# Interface mutations in a minibinder against Streptomyces thioredoxin

The target was thioredoxin from Streptomyces, a small protein of thiol–disulfide exchange. Its site comprised helices and neighbouring loops, where hydrophobic side chains lay among charged, mostly acidic ones.

Target sequence: MSDSSPARAAAPVLDVWCELQCPDCRDALDDLRALRARYGDRLELRLRHFPLEKHKHAFAAAQACEEAAEQGQGWAYAEAVLGRVEELSRAGEPFLIEVARELGLDAEEFDTALIDGRHILIVDADQAEGKAIGVTGTPTYVIDGERLDGGKSQEGLRERVEEIVDRLLAGQDG

Starting sequence of the 65-residue binder: NDDDDDDDGGGGGYKKIIEEIKEILEIIISMLIELKKEYADNRKIKRIINKILVSVVQLKQMLSQ

Backbone model:
């Protein structure tokens, strides 16, 4: 296989289709942290909302996560909620506000965003796009057009993502 | 390729009914968005509208699987 031109491209993007009331997404957090540590700014992790209808608070958690992202702490918020998924399941929206306060986010703006329904259509659009590209469960990874389903088993998924990222980055260095 | 008529070996009537329900849900979503604009300064009513809107959006998503 011959090397292509040395033209530069933007950092690869890993779309992580995620649901904040999903224990499997919690189980993926170590892999996501490892990917961030290994690649830093050479890999963009992008959280994509896929709230499962069976989880009562997932849609609200996705909206809250979008507000946290707007305040610069989207991944920190998502990880905090996932790490305490049983509290989300039990307490719902009050727990989401509590996490915002614990992270030092603007809780008054959080409350306003939820009351205004600021992020409803953004979350809905993510969910519809996920379905259109074949996402059926969470977590699901998408990178370079390849969809990797983590809801069945997460064994080997980080390694496959690393293989794809390494290939894409090597093509940039020619 | 979710055309009820092309794939119908039986039960295709439910696909047509589901599509009609999804169209009605889209109309309801549009109406809720318009209603929310009328109540922009009413926090309590906006919260109620948004809870209904989320329920309708999620129901539409369930019917699309």
């Amino acid at each position: 296989m011959s090397d292509s031109s040395p033209a530069r491209a933007a950092a690869p993007v890993l779309d992580v289709w995620c649901e904040l009331q999903c224990p499997d997404c919690r189980d993926a957090l170590d892999d996501l942290r490892a990917l961030r540590a290994r690649y830093g700014d050479r890999l963009e992790l992008r959280l994509r909302h896929f709230p499962l209808e069976k989880h009562k608070h997932a849609f609200a958690a996705a909206q809250a996560c979008e507000e946290a992202a707007e305040q610069g702490q989207g991944w920190a918020y998502a990880e905090a909620v996932l790490g305490r998924v049983e509290e989300l399941s039990r307490a719902g929206e009050p727990f989401l506000i509590e996490v915002a306060r614990e992270l030092g986010l603007d809780a008054e703006e959080f409350d306003t965003a939820l009351i205004d329904g600021r992020h409803i259509l953004i979350v809905d659009a993510d969910q519809a796009e996920g379905k259109a590209i074949g996402v059926t469960g969470t977590p699901t990874y998408v990178i370079d057009g390849e969809r990797l389903d983590g809801g069945k088993s997460q064994e080997g998924l980080r390694e496959r993502v690393e293989e794809i990222v390494d290939r894409l980055l090597a093509g940039q260095d020619g | 390729n979710d055309d009820d008529d092309d794939d119908d070996g039986g039960g295709g009537g439910y696909k047509k009914i589901i599509e009609e329900i999804k169209e009605i849900l889209e109309i309801i979503i549009s109406m809720l968005i318009e209603l929310k604009k009328e109540y922009a300064d009413n926090r309590k009513i906006k919260r109620i509208i948004n809870k209904i809107l989320v329920s309708v959006v999620q129901l539409k998503q369930m019917l699309s699987q």

Every structure and binding effect described here was predicted by computation rather than measured. Each mutant was compared with the parent sequence, the best design up to that point, which was retained unless a replacement is stated.

## Val57 to Ala and Gln58 to Met

In the binder's second helix, Val57 rested against target Asp124, and Gln58 against target Phe59. With Ala and Met in their places, the mutant underperformed in silico. It could not be docked reliably, so no contacts explained the loss.

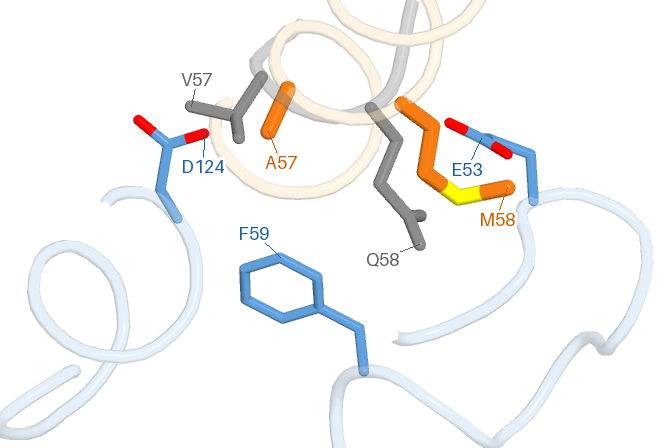
Val57 to Ala and Gln58 to Met are laid onto the parent's pose, with old side chains gray, new ones orange, and target Glu53, Phe59 and Asp124 blue. The close-ups each come from a single predicted structure, whose polar contacts are dashed; some don't hold up in repeat predictions, and the text doesn't count them.

## Gln61 to Asn

Binder Gln61 hydrogen-bonded to target Asp124 and Lys131 and touched Gln127. Shortening it to Asn increased predicted affinity, and this mutant became the parent sequence. Asn61 kept only the Gln127 contact and a backbone hydrogen bond with Lys131, so the contacts did not explain the gain.

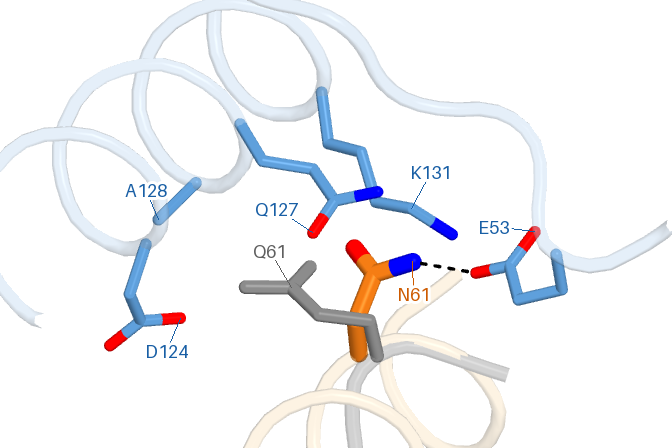
Gln61 to Asn is shown with target Asp124, Gln127 and Lys131.

## Lys36 to Leu and Asn50 to Arg

Lys36, in the binder's first helix, hydrogen-bonded to the target backbone at Asp116. Asn50, in the second, did likewise at Ile115 and touched Ile120. The double mutant was less likely to bind, by the model. Leu36 only grazed the target, while Arg50 formed a salt bridge with Glu93 and bonded to the Leu114 backbone. These gains apparently did not offset the lost contacts.

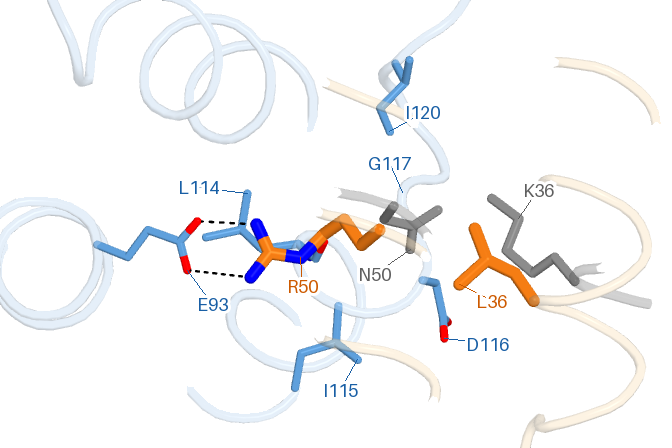
Lys36 to Leu and Asn50 to Arg appear beside target Glu93, Leu114, Ile115 and Asp116.

## Lys60 to Tyr

Binder Lys60 formed a salt bridge with target Asp124. On mutation to Tyr, predicted affinity decreased sharply. No dependable pose emerged, but a bulky, neutral ring probably could not substitute for the charge pair.

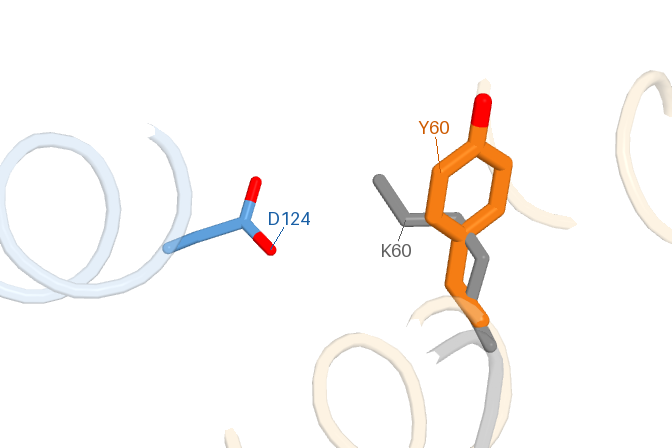
Lys60 to Tyr is shown with target Asp124.

## Lys36 to Glu and Arg43 to Asp

Binder Lys36 bonded to the target's Asp116 backbone, while Arg43 paired with target Asp111 and touched Ile115. Making both acidic left predicted affinity about unchanged, and the parent sequence stayed. Glu36 lay near the like-charged Asp116, and Asp43 kept only the Ile115 contact, suggesting that the original polar interactions were dispensable.

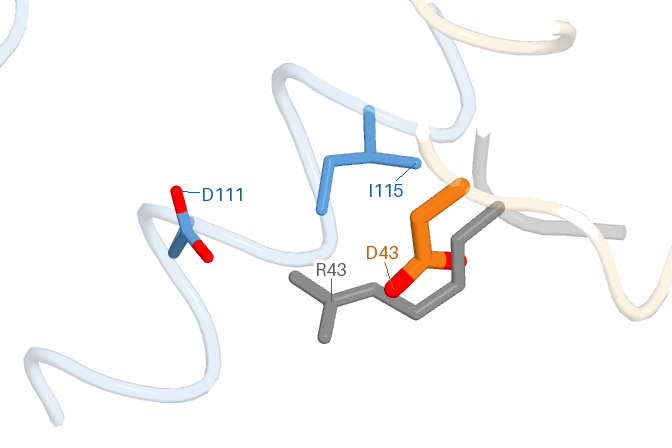
Arg43 to Asp is shown with target Asp111 and Ile115.

## Gln58 to Val

Binder Gln58, which lay against target Phe59, was changed to Val. The modelled interface deteriorated. Val58 scarcely reached Glu53 and Phe59, so this branched side chain was probably too short.

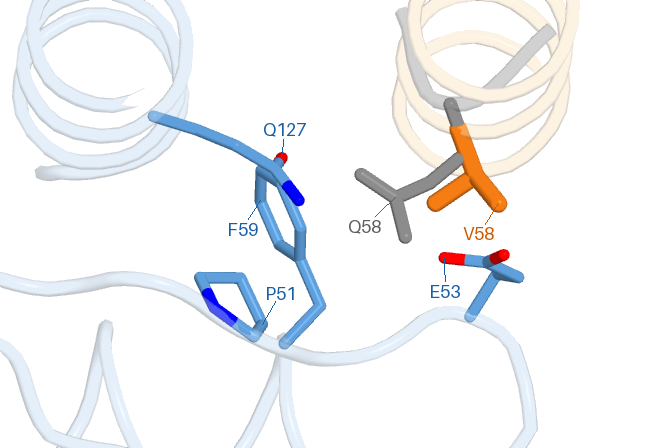
Gln58 to Val appears among target Pro51, Glu53, Phe59 and Gln127.

## Asn50 to Gly and Gln58 to Met

Binder Asn50 engaged the target's Ile115 backbone and Ile120, and Gln58 touched Phe59. This mutant was far less likely to bind, by the model. Met58 contacted Glu53 and Phe59, whereas Gly50 lost the hydrogen bond and most of its packing. Glycine, which also destabilizes helices, was the likelier cause, although neither mutation was tested alone.

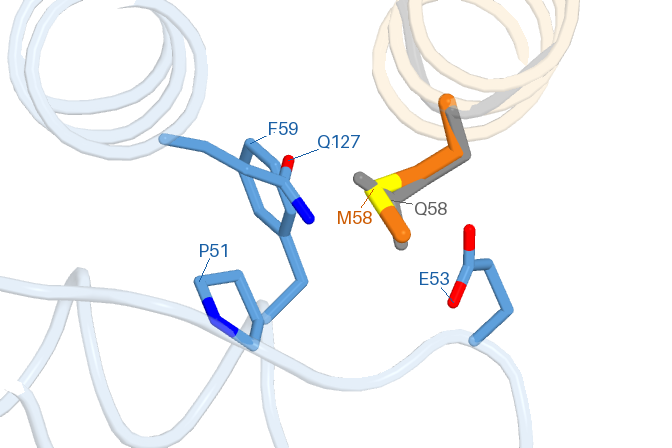
Gln58 to Met appears among target Pro51, Glu53, Phe59 and Gln127.

## Lys46 to Arg

Binder Lys46 lay along target Ile115 and formed a salt bridge with Asp116. Predicted affinity decreased with Arg. The salt bridge survived but the Ile115 contact did not, suggesting that charge alone was insufficient.

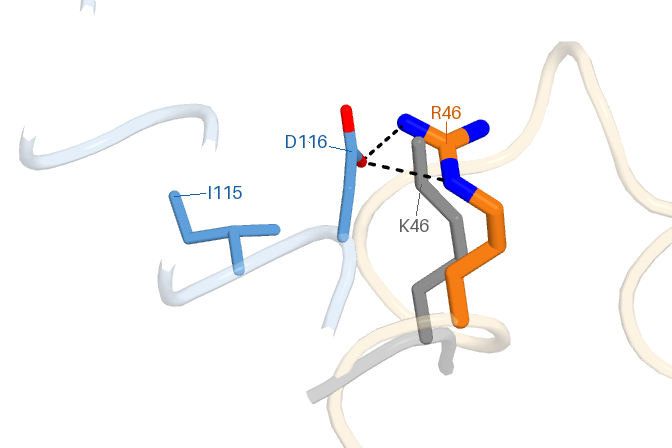
Lys46 to Arg is shown with target Ile115 and Asp116.

## Val57 to Ile and Gln58 to Phe

In the parent sequence, Val57 touched target Phe59 and Asp124, and Gln58 touched Phe59. The modelled interface improved, and both mutations were carried forward. Ile57 kept the same partners, while Phe58 reached target Pro51, Leu52, Glu53, Phe59 and Gln127. Binder Asn50 also gained a hydrogen bond to the Leu114 backbone. The ring plausibly filled space between the target's loop and helices, though this pair could not apportion the credit.

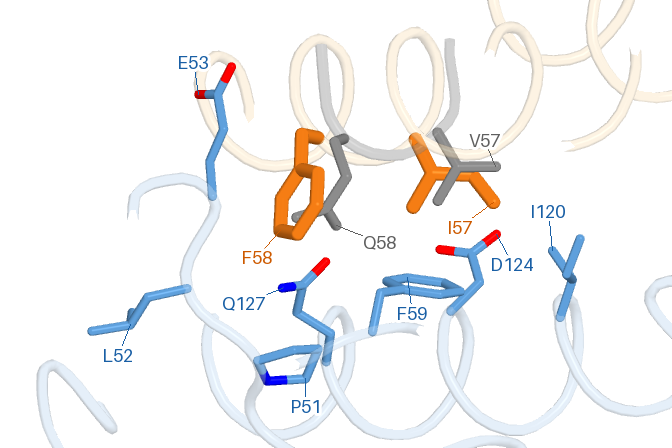
Val57 to Ile and Gln58 to Phe appear with target Pro51, Leu52, Glu53, Phe59, Asp124 and Gln127.

## Lys46 to Gln

Binder Lys46, still contacting target Ile115 and Asp116, was replaced by neutral Gln. The mutant underperformed in silico. Gln46 retained the packing but lost the salt bridge, the converse of Arg, so lysine was probably favored for supplying both.

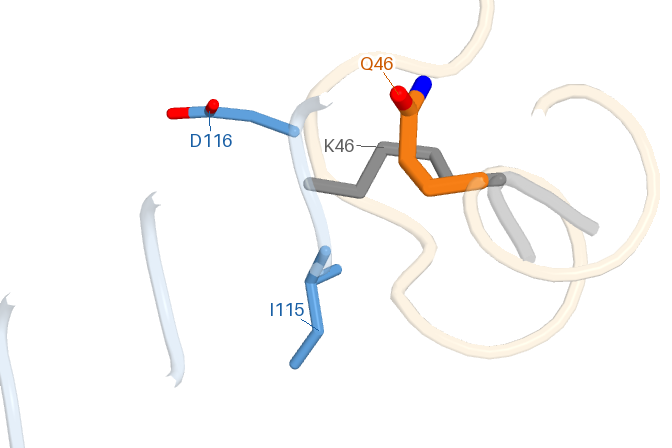
Lys46 to Gln is shown with target Ile115 and Asp116.

## Arg47 to Phe and Leu53 to Phe

Binder Arg47 only brushed target Ile115, while Leu53 sat against Ile120. With Phe at both positions, the modelled interface deteriorated greatly. The binder's placement was uncertain, leaving crowding by the rigid rings as a conjecture.

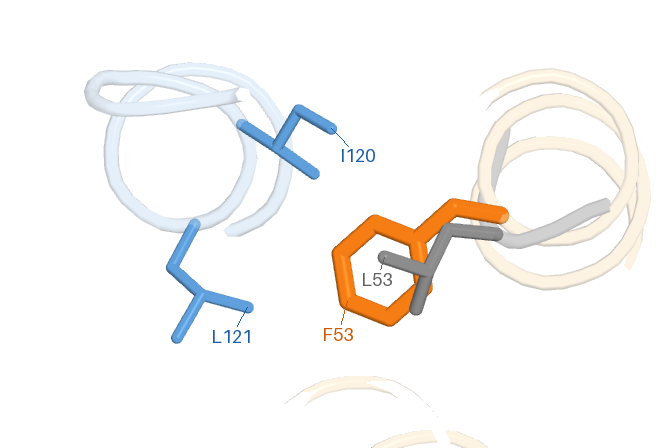
Leu53 to Phe is laid onto the parent's pose beside target Ile120 and Leu121.

## Asn50 to Phe and Ile57 to His

Binder Asn50 bonded to the target backbone at Leu114 and Ile115, and Ile57 contacted Phe59 and Asp124. A large decrease in predicted affinity followed the two mutations. No trustworthy complex was obtained. Phe could not have made the amide's hydrogen bonds, but the more polar His may also have contributed.

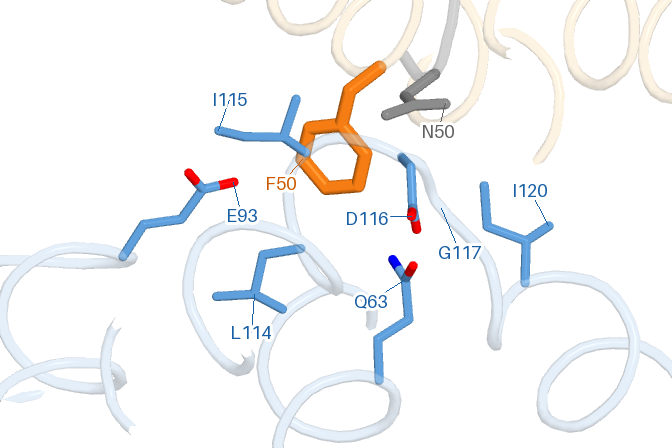
Asn50 to Phe appears among target Leu114, Ile115 and Ile120.

## Val54 to Pro and Asn61 to Glu

Binder Val54 rested on target Phe59, and Asn61 made hydrogen bonds with Gln127 and Lys131. By the model, the mutant was much less likely to bind. It had no well-defined pose. Proline may have disrupted the helix, or Glu may have been repelled by target Asp124.

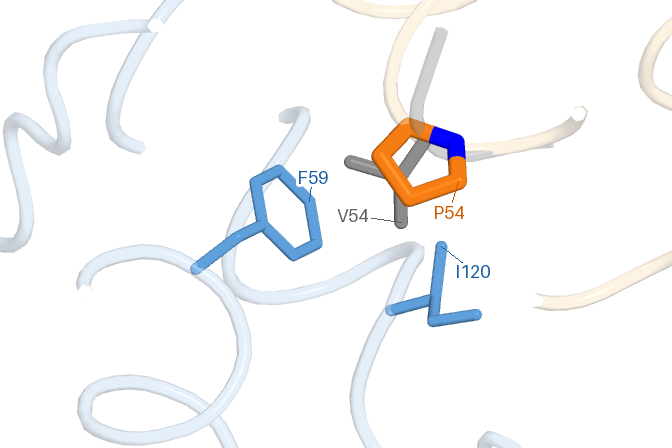
Val54 to Pro is laid onto the parent's pose beside target Phe59 and Ile120.

## Val54 to Phe and Gln65 to Glu

Binder Val54 touched target Phe59, while the terminal Gln65 leaned on Lys131. This mutant underperformed heavily in silico. It could not be placed with confidence; Phe may have been too large for position 54, although its effect was not isolated.

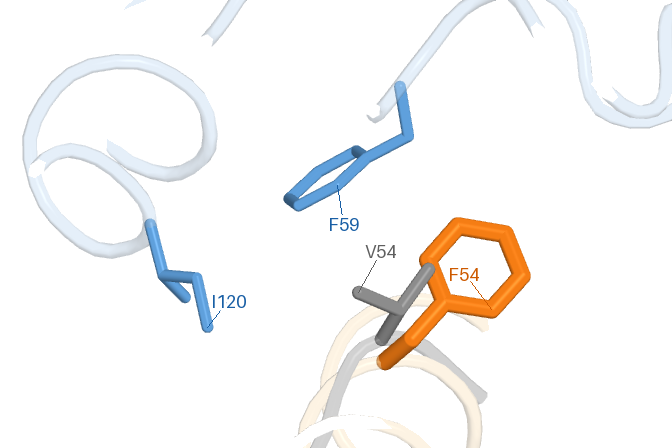
Val54 to Phe is shown with target Phe59 and Ile120.

## Phe58 to Gln

Binder Phe58, which contacted the target's Pro51–Glu53 loop, Phe59 and Gln127, was returned to Gln. Predicted affinity decreased. Gln58 hydrogen-bonded to Gln127 but lost Pro51 and Leu52, and binder Asn50 lost its bond to Leu114. Because Ile57 remained, this reversal isolated a benefit of Phe58, probably its broader packing.

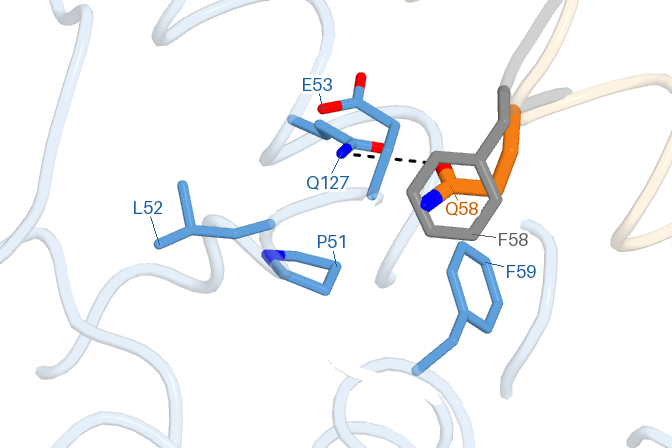
Phe58 to Gln appears among target Pro51, Leu52, Glu53, Phe59 and Gln127.

## Arg43 to Tyr and Met62 to Asp

Binder Arg43 paired with target Asp111 and touched Ile115, while Met62 made only glancing contact with Glu53 and Lys131. The mutant outperformed the parent sequence in silico and replaced it. Tyr43 kept the Ile115 contact, and Asp62 formed a salt bridge with Lys131 despite lying near Glu53. Binder Asn61 also gained a hydrogen bond to Asp124 and contact with Ala128. The new charge pair may have seated this end of the helix, but neither mutation was tested alone.

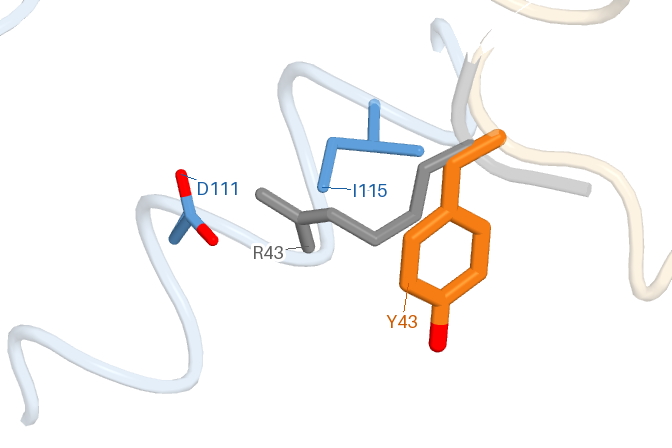
Arg43 to Tyr is shown with target Asp111 and Ile115.

## The resulting design and the target's preferences

The best design combined Arg43 to Tyr, Val57 to Ile, Gln58 to Phe, Gln61 to Asn and Met62 to Asp. By the model, it was far more likely to bind than the starting design, and its interface was confidently predicted.

Final sequence: NDDDDDDDGGGGGYKKIIEEIKEILEIIISMLIELKKEYADNYKIKRIINKILVSVIFLKNDLSQ

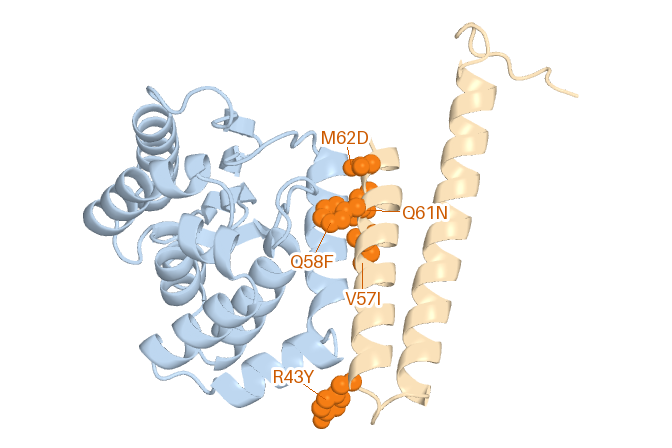
The whole final complex shows the target in pale blue and the binder in pale orange, with side chains that differ from the start as orange spheres.

The predictions favored an interface carried mainly by the binder's second helix. At its hydrophobic centre, Leu53 met target Ile120, Val54 and Ile57 met Phe59, and the aromatic Phe58 extended to the Pro51–Glu53 loop. Short amides flanked this centre, with Asn50 bonding to the target backbone and Asn61 to Asp124 and Gln127. Lysines at 46 and 60 complemented target Asp116 and Asp124, and Asp62 paired with Lys131. Positions 36 and 43 appeared more permissive.

The predictions disfavored Val or Gln at 58, Arg or Gln at 46, and Tyr at 60. On the weaker evidence of paired mutations, they also argued against replacing Asn50, placing Ala or His at 57, putting Phe at 47, 53 or 54, and introducing Gly or Pro into the contacting helix.